**A nanobody on the acidic helix and glycine-rich strand of an N-acetyltransferase**

The surface covered here belongs to an N-acetyltransferase from Ureibacillus thermophilus. It combines a helix that bears acidic side chains, a neighboring strand with greasy and glycine-lined stretches, and a loop that carries a lysine. The binder is a nanobody. Structures and binding effects alike in this account were calculated, not measured, and whether any of these designs really binds is unknown.

Target sequence: MFLGCMTMNKEVIVKINRLMLESMTDDEIRTLIMNASDLELKNAYSEMLDSCMNDVVNRVWYSPWKVVLGSSKEQIGSIGFKGTPINRSVKIGYNIDSPYEGNGYATEDGKGLIEWAFAQQDVLFIEAETAADNAASMRILEKLEFKPNGTREEGLRFIKEKIK

Starting nanobody sequence: EVQLVESGGGLVQAGGSLGLSCSASGLTFSSRSMGWYRQAPGKQREFVARISTRGSTKYADTVKGRFTISRDNAKNTVYLQMNSLKPEDTAVYYCSSSGWLSNPYWGQGTLVTVSS

Predicted structure:
Amino acid sequence: MFLGCMTMNKEVIVKINRLMLESMTDDEIRTLIMNASDLELKNAYSEMLDSCMNDVVNRVWYSPWKVVLGSSKEQIGSIGFKGTPINRSVKIGYNIDSPYEGNGYATEDGKGLIEWAFAQQDVLFIEAETAADNAASMRILEKLEFKPNGTREEGLRFIKEKIK
Amino acid sequence: EVQLVESGGGLVQAGGSLGLSCSASGLTFSSRSMGWYRQAPGKQREFVARISTRGSTKYADTVKGRFTISRDNAKNTVYLQMNSLKPEDTAVYYCSSSGWLSNPYWGQGTLVTVSS
Repeated sequence: MFLGCMTMNKEVIVKINRLMLESMTDDEIRTLIMNASDLELKNAYSEMLDSCMNDVVNRVWYSPWKVVLGSSKEQIGSIGFKGTPINRSVKIGYNIDSPYEGNGYATEDGKGLIEWAFAQQDVLFIEAETAADNAASMRILEKLEFKPNGTREEGLRFIKEKIK
Repeated sequence: EVQLVESGGGLVQAGGSLGLSCSASGLTFSSRSMGWYRQAPGKQREFVARISTRGSTKYADTVKGRFTISRDNAKNTVYLQMNSLKPEDTAVYYCSSSGWLSNPYWGQGTLVTVSS
């Protein structure tokens, strides 16, 4: 047993019904960076990787998570957090790839990530936001029982409180 | 509707300074990393500067020390202060907003011309 083995990235796996949510390793994020065709998306993934490497203890809050079909092990999307908890609140986001849209997967992976987040120490609220032109995202947040939060001039903001 | 609107472009002499701004609407500005990119005639669009939701910044090597990106979350605005401008800085400058794991948004651009 070597100290180098203890420096490997800690992965988190959450199993839900037909899906598995798996936090990405640094190498998986590097693959996202390499394959991104949009410059801003490439830099967004680079920002995520930098955060993971600079704050290893909290990497689960910075890294994308893969959304994987349990049956085929095929990745169908991404989900995760937009940073560490602040004021006992975390922000989430998600994306389901086009071929897999309309199957309820975003609602299922959302439920799983929400349950995992509320199980963590000091997480009492989960926030989400969506762009004004993203009706599909609004529908998912409704299904996940998020409630509107605050004024709408900067887009659509939503919040969910931990049950008791 | 999401809109990113750049302003502040124009003609400036080499060695001069120019401030760009980008106003965002239809999105939660404080929850998004913001960036500036540029495209000179006949060239590919290139990275200039980026600022995270927590204020951390990154710059292209060609602009470090001369350009400063900043944000004002209360005004939903990201800025690019450009000092010591060179003719090579002539380009259309684009504002960008990072989507979380998804589609980024882009402005229409503002032209900066630096004369010798």

Both chains are numbered sequentially from their first residue, so the nanobody numbers follow no antibody scheme. On the target, the helix presents L39, E40, N43, A44, Y45, E47 and M48; the strands add S78 to F81, K91 to N95 and E129; the loop between them holds K82, G83, T84 and I86. In the starting model, binder R50 (CDR2) formed salt bridges with target E40 and E47, and binder W100 (CDR3) lay against target I79, G80, F81, K82, G93 and Y94. Each mutant below was compared with the parent, the best design at that point.

The first mutant carried F29→K, in CDR1. It was predicted to weaken binding greatly, and the parent stayed. F29 had only grazed target E154, and the mutant gave no reliable placement on the target. Lysine's charge is opposite to that of E154, but this evidently did not compensate for losing the aromatic ring. The contacts alone do not explain so large a loss.

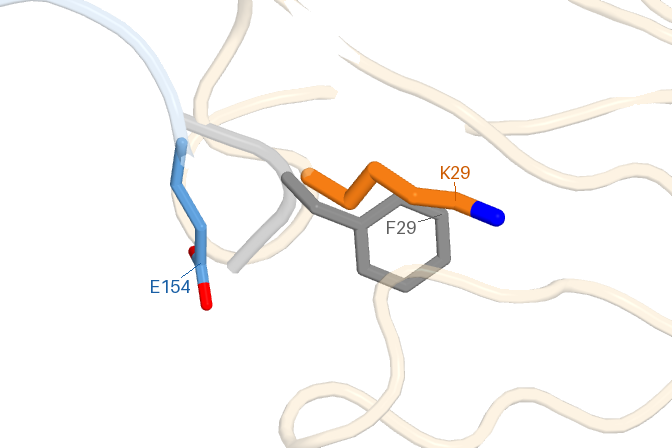
Edit F29→K beside target E154, with the old side chain in gray, the new one in orange and the target in blue. Dashes in these pictures mark polar contacts in a single prediction; the text counts only contacts that most of the models share.

The next mutant had S96→V, in CDR3. The calculation strongly disfavored it, and the parent was kept. S96 had hydrogen-bonded to target E40 and rested against it. Valine's side chain cannot form a hydrogen bond, which probably left the charged E40 without a polar partner; the model no longer settled on a binding pose.

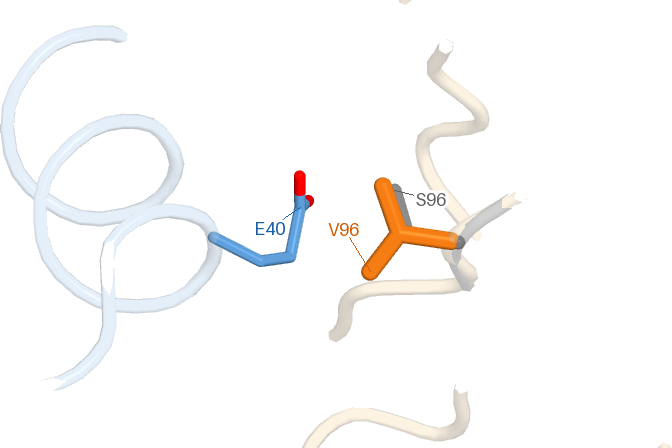
Edit S96→V beside target E40.

L27→Y/W100→H came next, joining a CDR1 edit to a CDR3 edit. A large loss was predicted, so the parent was unchanged. L27 had contributed a backbone-to-backbone hydrogen bond with target E154, while W100 had covered the strand from I79 to K82 and G93 and Y94. Histidine is smaller and more polar than tryptophan, so it may have covered this surface poorly, but the pair does not show which edit did the damage.

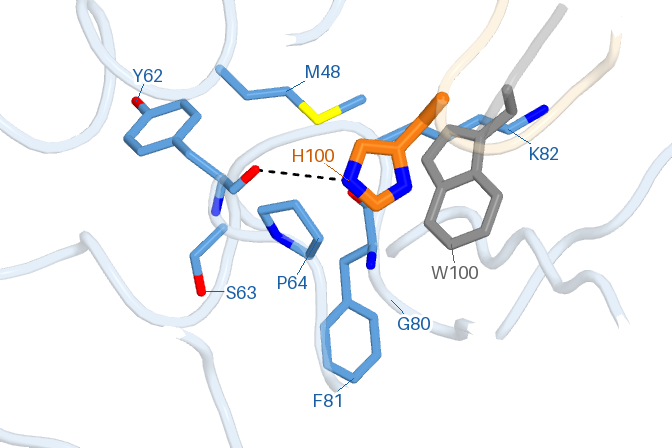
Edit W100→H, with target residues including M48, P64, G80, F81 and K82.

The following mutant combined R32→H (CDR1) with S52→N (CDR2). It was predicted to strengthen binding and became the new parent. The salt bridge from R32 to target E129 disappeared, and H32 made no steady contact. N52, however, hydrogen-bonded to target E47, which S52 had only brushed. Elsewhere, binder S31 now hydrogen-bonded to E129 and R45 reached target L39, while backbone bonds from G26 and T28 were lost. The longer, polar asparagine may have helped by reaching E47, though the edits were not tested apart.

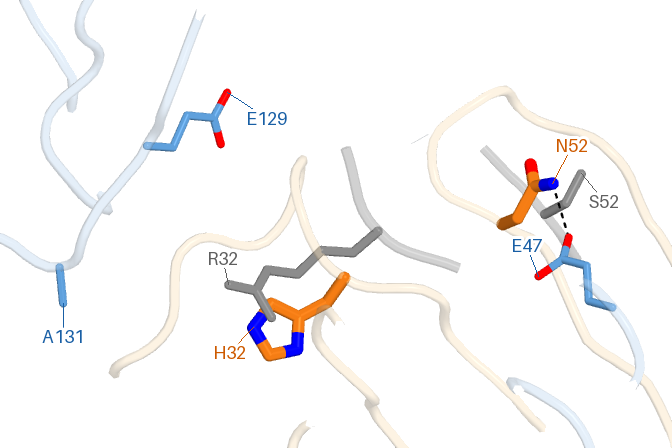
Edits R32→H and S52→N, with target E47, E129 and A131.

R54→S, in CDR2, was then tried alone. Predicted affinity decreased sharply, and the parent held. The R54 side chain had hydrogen-bonded to the backbone of target K82 and T84 and had packed on I86. Serine is much shorter, so it likely could not span the same loop, and no dependable pose emerged.

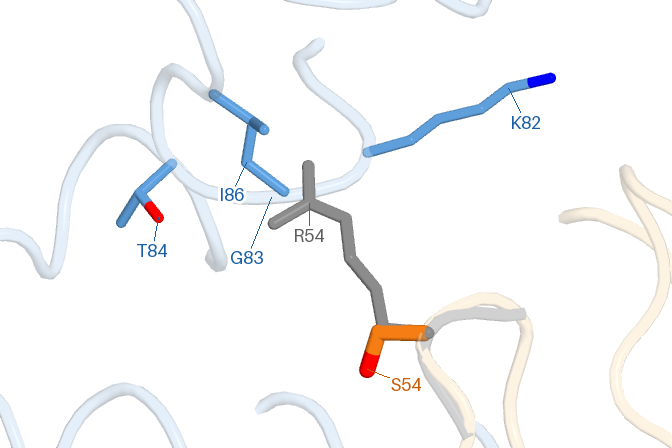
Edit R54→S at the target loop of K82, G83, T84 and I86.

S30→H/S98→R changed CDR1 and CDR3 together. The mutant was predicted to be markedly harmful and was not carried forward. S30 had sat at the edge of target E129 and R157; S98 had hydrogen-bonded to target E40 and packed on it. Arginine's charge should suit E40, so its bulk in place of a small serine is one possible problem. The shared result cannot confirm this.

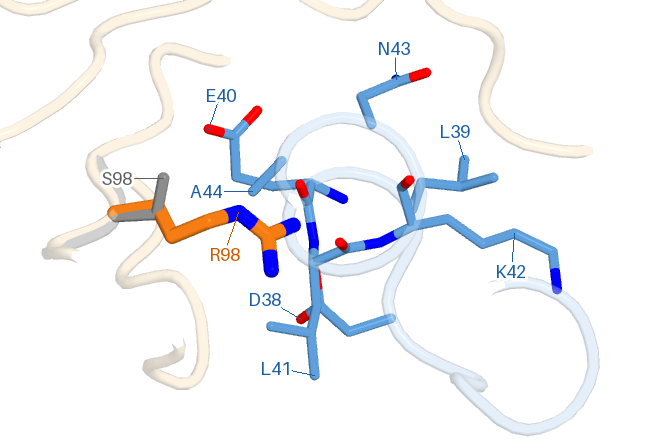
Edit S98→R against the target helix, from D38 to A44.

G35→K/W100→L paired another CDR1 edit with one in CDR3. Predicted binding fell steeply, leaving the parent in place. G35 had only just met target E40, whereas W100 had spanned M48, S78, I79, G80, K82, G93 and Y94. Leucine is greasy but smaller and not aromatic, so it may have left part of that surface uncovered. The lysine could also have contributed to the loss.

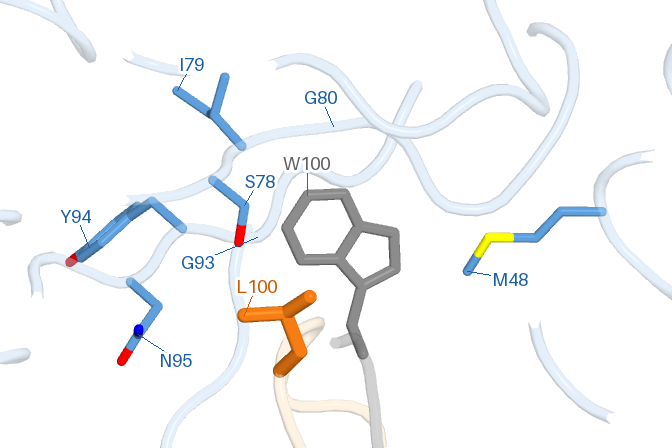
Edit W100→L, with target M48, S78, I79, G80, G93, Y94 and N95.

In S33→D/R50→K, CDR1 and CDR2 were edited at once. The calculation disfavored the mutant by a wide margin, and the parent remained. S33 had lightly touched target E40 and E47, the same two acids that R50 held by salt bridges while packing on N43 and A44. Lysine keeps the positive charge, but aspartate puts a negative one near both glutamates, and repulsion there is a plausible cause.

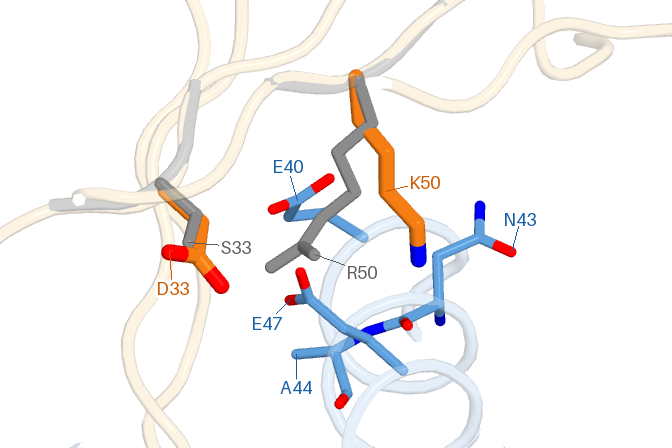
Edits S33→D and R50→K, with target E40, N43, A44 and E47.

F29→L/S98→E revisited two positions. This mutant too had a large predicted loss, and the parent was retained. F29 still lay at the margin of target E154, and S98 still hydrogen-bonded to target E40. Glutamate would bring like charge to E40, a likely penalty, although the leucine edit may have added to it.

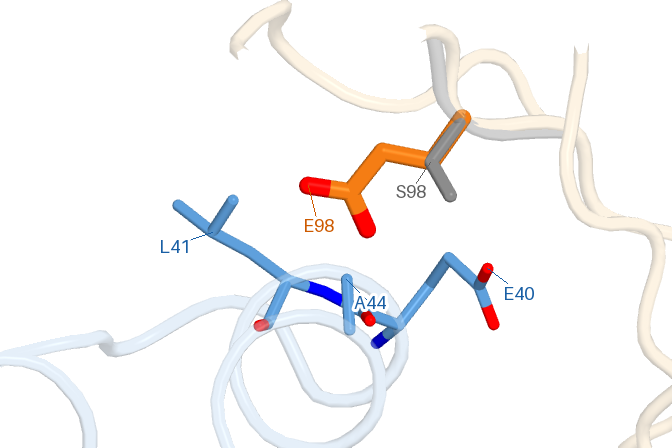
Edit S98→E, with target E40, L41 and A44.

S31→D, in CDR1, was tested by itself. Predicted affinity increased, and this mutant became the parent. S31 had hydrogen-bonded to target E129; D31 instead formed salt bridges with target K91 and R157. It also sat near E129, whose charge is the same, but attraction to the two basic residues apparently outweighed that cost.

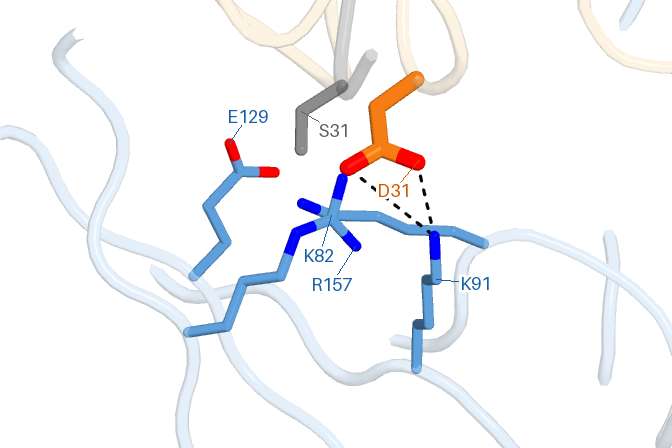
Edit S31→D, with target K82, K91, E129 and R157.

G26→Q/S96→R joined CDR1 and CDR3 edits. It was predicted to be severely harmful, so the parent did not change. G26 had no steady contact with the target, while S96 kept its hydrogen bond to target E40. Arginine offers E40 an opposite charge, yet it is far larger than serine, and crowding is a possible reason for the lost pose.

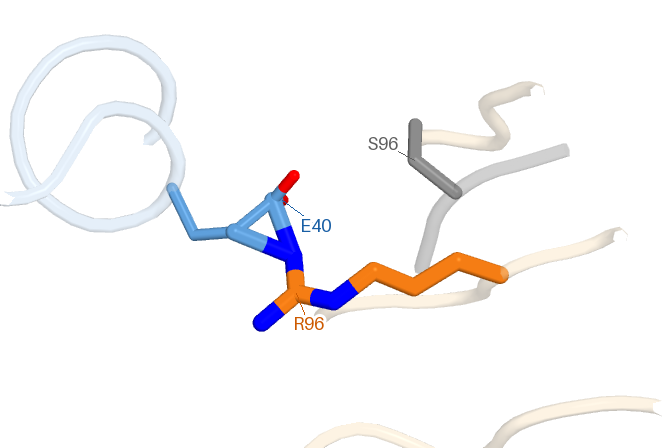
Edit S96→R beside target E40.

G26→R/S56→R placed arginines in CDR1 and CDR2. The mutant was favored by the calculation and was carried forward as the parent. Neither position had touched the target steadily before, and neither arginine did so afterward. The model did show binder D31 in a salt bridge with target K82, while W100 lost a hydrogen bond to the backbone of F81. These contacts do not clearly explain the gain, nor can it be assigned to either arginine.

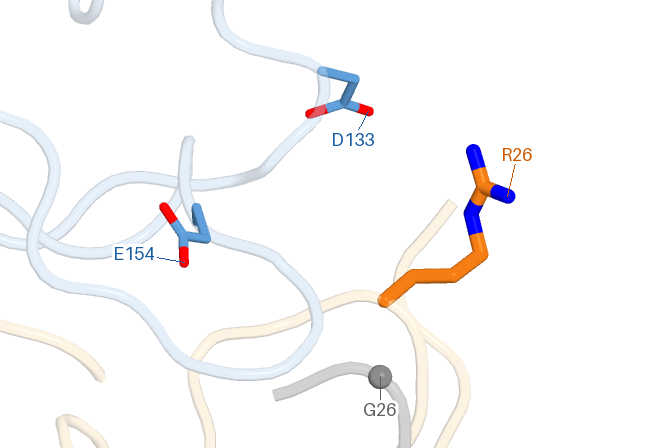
Edit G26→R, with target D133 and E154.

S30→D/S96→M was the next pair, in CDR1 and CDR3. It was predicted to weaken binding, and the parent stood. D30 formed salt bridges with target R152 and R157 but lay close to the like-charged E129. M96 still packed on target E40 without the hydrogen bond that S96 had made. Binder R45 also lost L39, and L101 lost P64. The missing polar contact at E40 may have outweighed the new salt bridges.

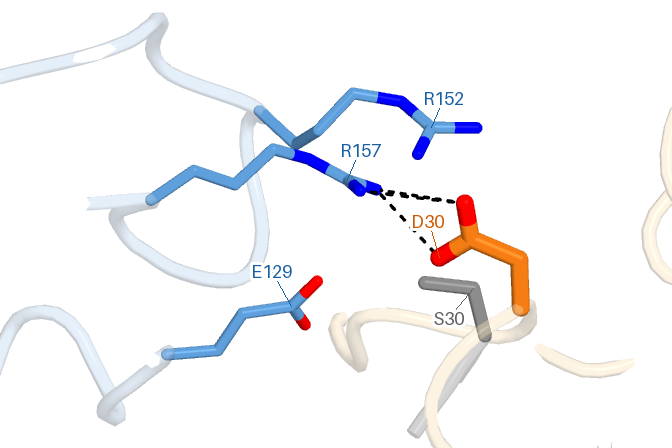
Edit S30→D, with target E129, R152 and R157.

D31→S/R54→G altered CDR1 and CDR2. A large loss was predicted, and the parent was kept. S31 hydrogen-bonded to target E129 in place of D31's salt bridge with K82. G54, which has no side chain to extend, made no steady contact, so R54's packing on G83 and I86 and its hydrogen bonds to T84 were gone. Both changes removed interactions, and their shares cannot be separated.

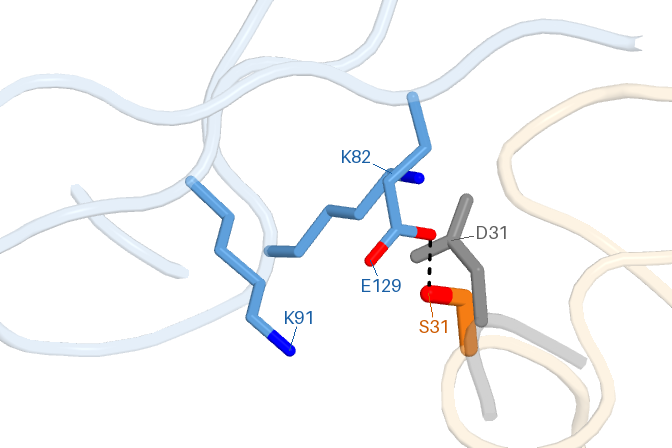
Edit D31→S, with target K82, K91 and E129.

D31→T/N52→D again involved CDR1 and CDR2. Predicted binding dropped heavily, and the parent survived. T31 merely skimmed target K91 and E129, giving up the salt bridge with K82. D52 packed on target E47 but, carrying the same charge, had no hydrogen bond to it. Binder R54 also lost its contacts with G83 and T84. Unfavorable charge at E47 and the lost salt bridge are both reasonable suspects.

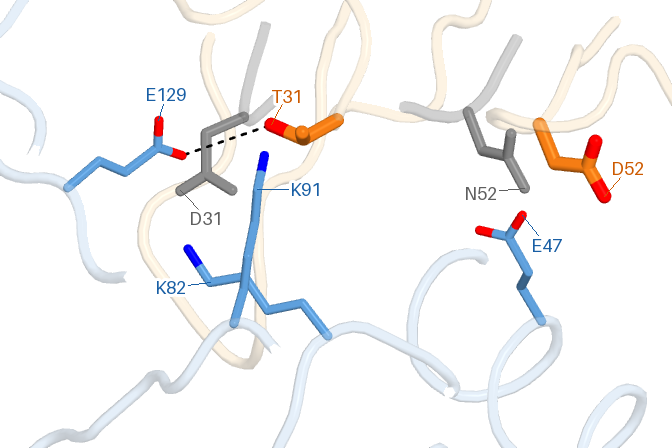
Edits D31→T and N52→D, with target E47, K82, K91 and E129.

S96→L/L101→E put both edits in CDR3. The mutant was strongly disfavored by the calculation and was set aside. S96 had hydrogen-bonded to target E40, and L101 had packed on Y45, M48 and P64. Leucine cannot keep the hydrogen bond, and glutamate brings charge to a largely greasy patch; either could plausibly account for the failure to find a stable pose.

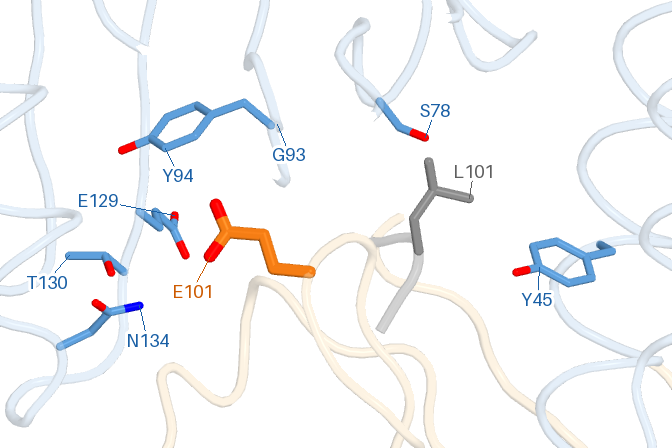
Edit L101→E, with target residues including Y45, S78, G93 and Y94.

R50→S, in CDR2, was the last edit tried. It was predicted to weaken binding greatly, so the parent was retained. R50 had formed salt bridges with target E40 and E47 and packed on E40, N43 and A44. Serine is short and uncharged, so it could not replace those salt bridges, and the model gave no trustworthy pose.

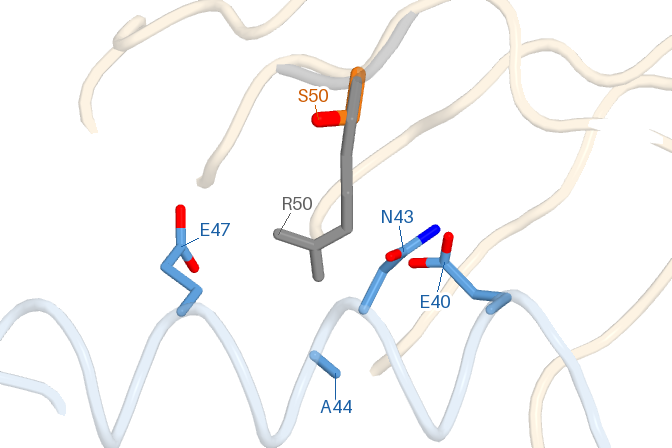
Edit R50→S, with target E40, N43, A44 and E47.

The best design overall was therefore the mutant that introduced G26→R/S56→R, which also carried R32→H, S52→N and S31→D. Its predicted binding was far stronger than that of the starting nanobody.

Best nanobody sequence: EVQLVESGGGLVQAGGSLGLSCSASRLTFSDHSMGWYRQAPGKQREFVARINTRGRTKYADTVKGRFTISRDNAKNTVYLQMNSLKPEDTAVYYCSSSGWLSNPYWGQGTLVTVSS

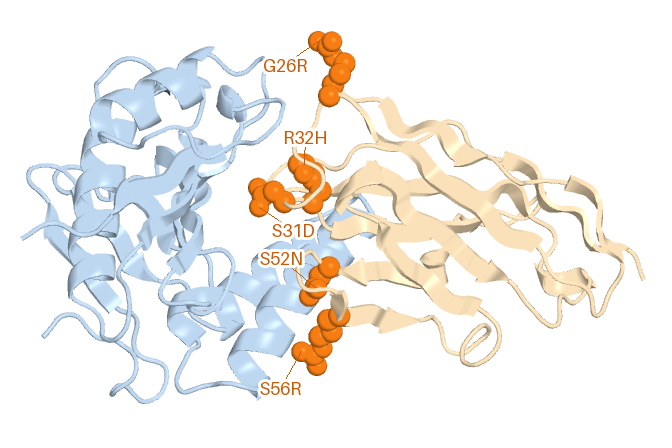
The whole complex, with the target in pale blue, the binder in pale orange and the side chains that differ from the start as orange spheres.

For this target, the predictions favor a binder that answers the acidic helix with positive charge and small polar groups. Binder position 50 wants arginine for target E40 and E47: serine failed alone, and lysine failed alongside another edit. Position 96 wants a small side chain that can hydrogen-bond to E40. Valine failed there alone, and arginine, methionine and leucine failed in pairs. Serine also looks best at 98, though arginine and glutamate were each tested only with a second edit. At 52, asparagine suits E47 better than aspartate seems to, again on evidence from pairs.

Around the loop and strands, position 54 wants a long arginine to reach target K82 to I86; serine failed alone, and glycine failed in a pair. Position 31 favors aspartate, which faces basic residues such as K82 and K91 and gave a predicted gain by itself. Position 100 appears to need a broad aromatic side chain over the glycine-lined strands, and 101 a greasy one near Y45, M48 and P64, but the losses there came from paired edits. Phenylalanine at 29 is best left alone despite its slight contact. What to avoid, above all, is negative charge facing E40 or E47, and short replacements for the arginines at 50 and 54. The arginines at 26 and 56 accompanied a predicted gain that the contacts leave unexplained, so they are a weaker guide than the residues that touch the target.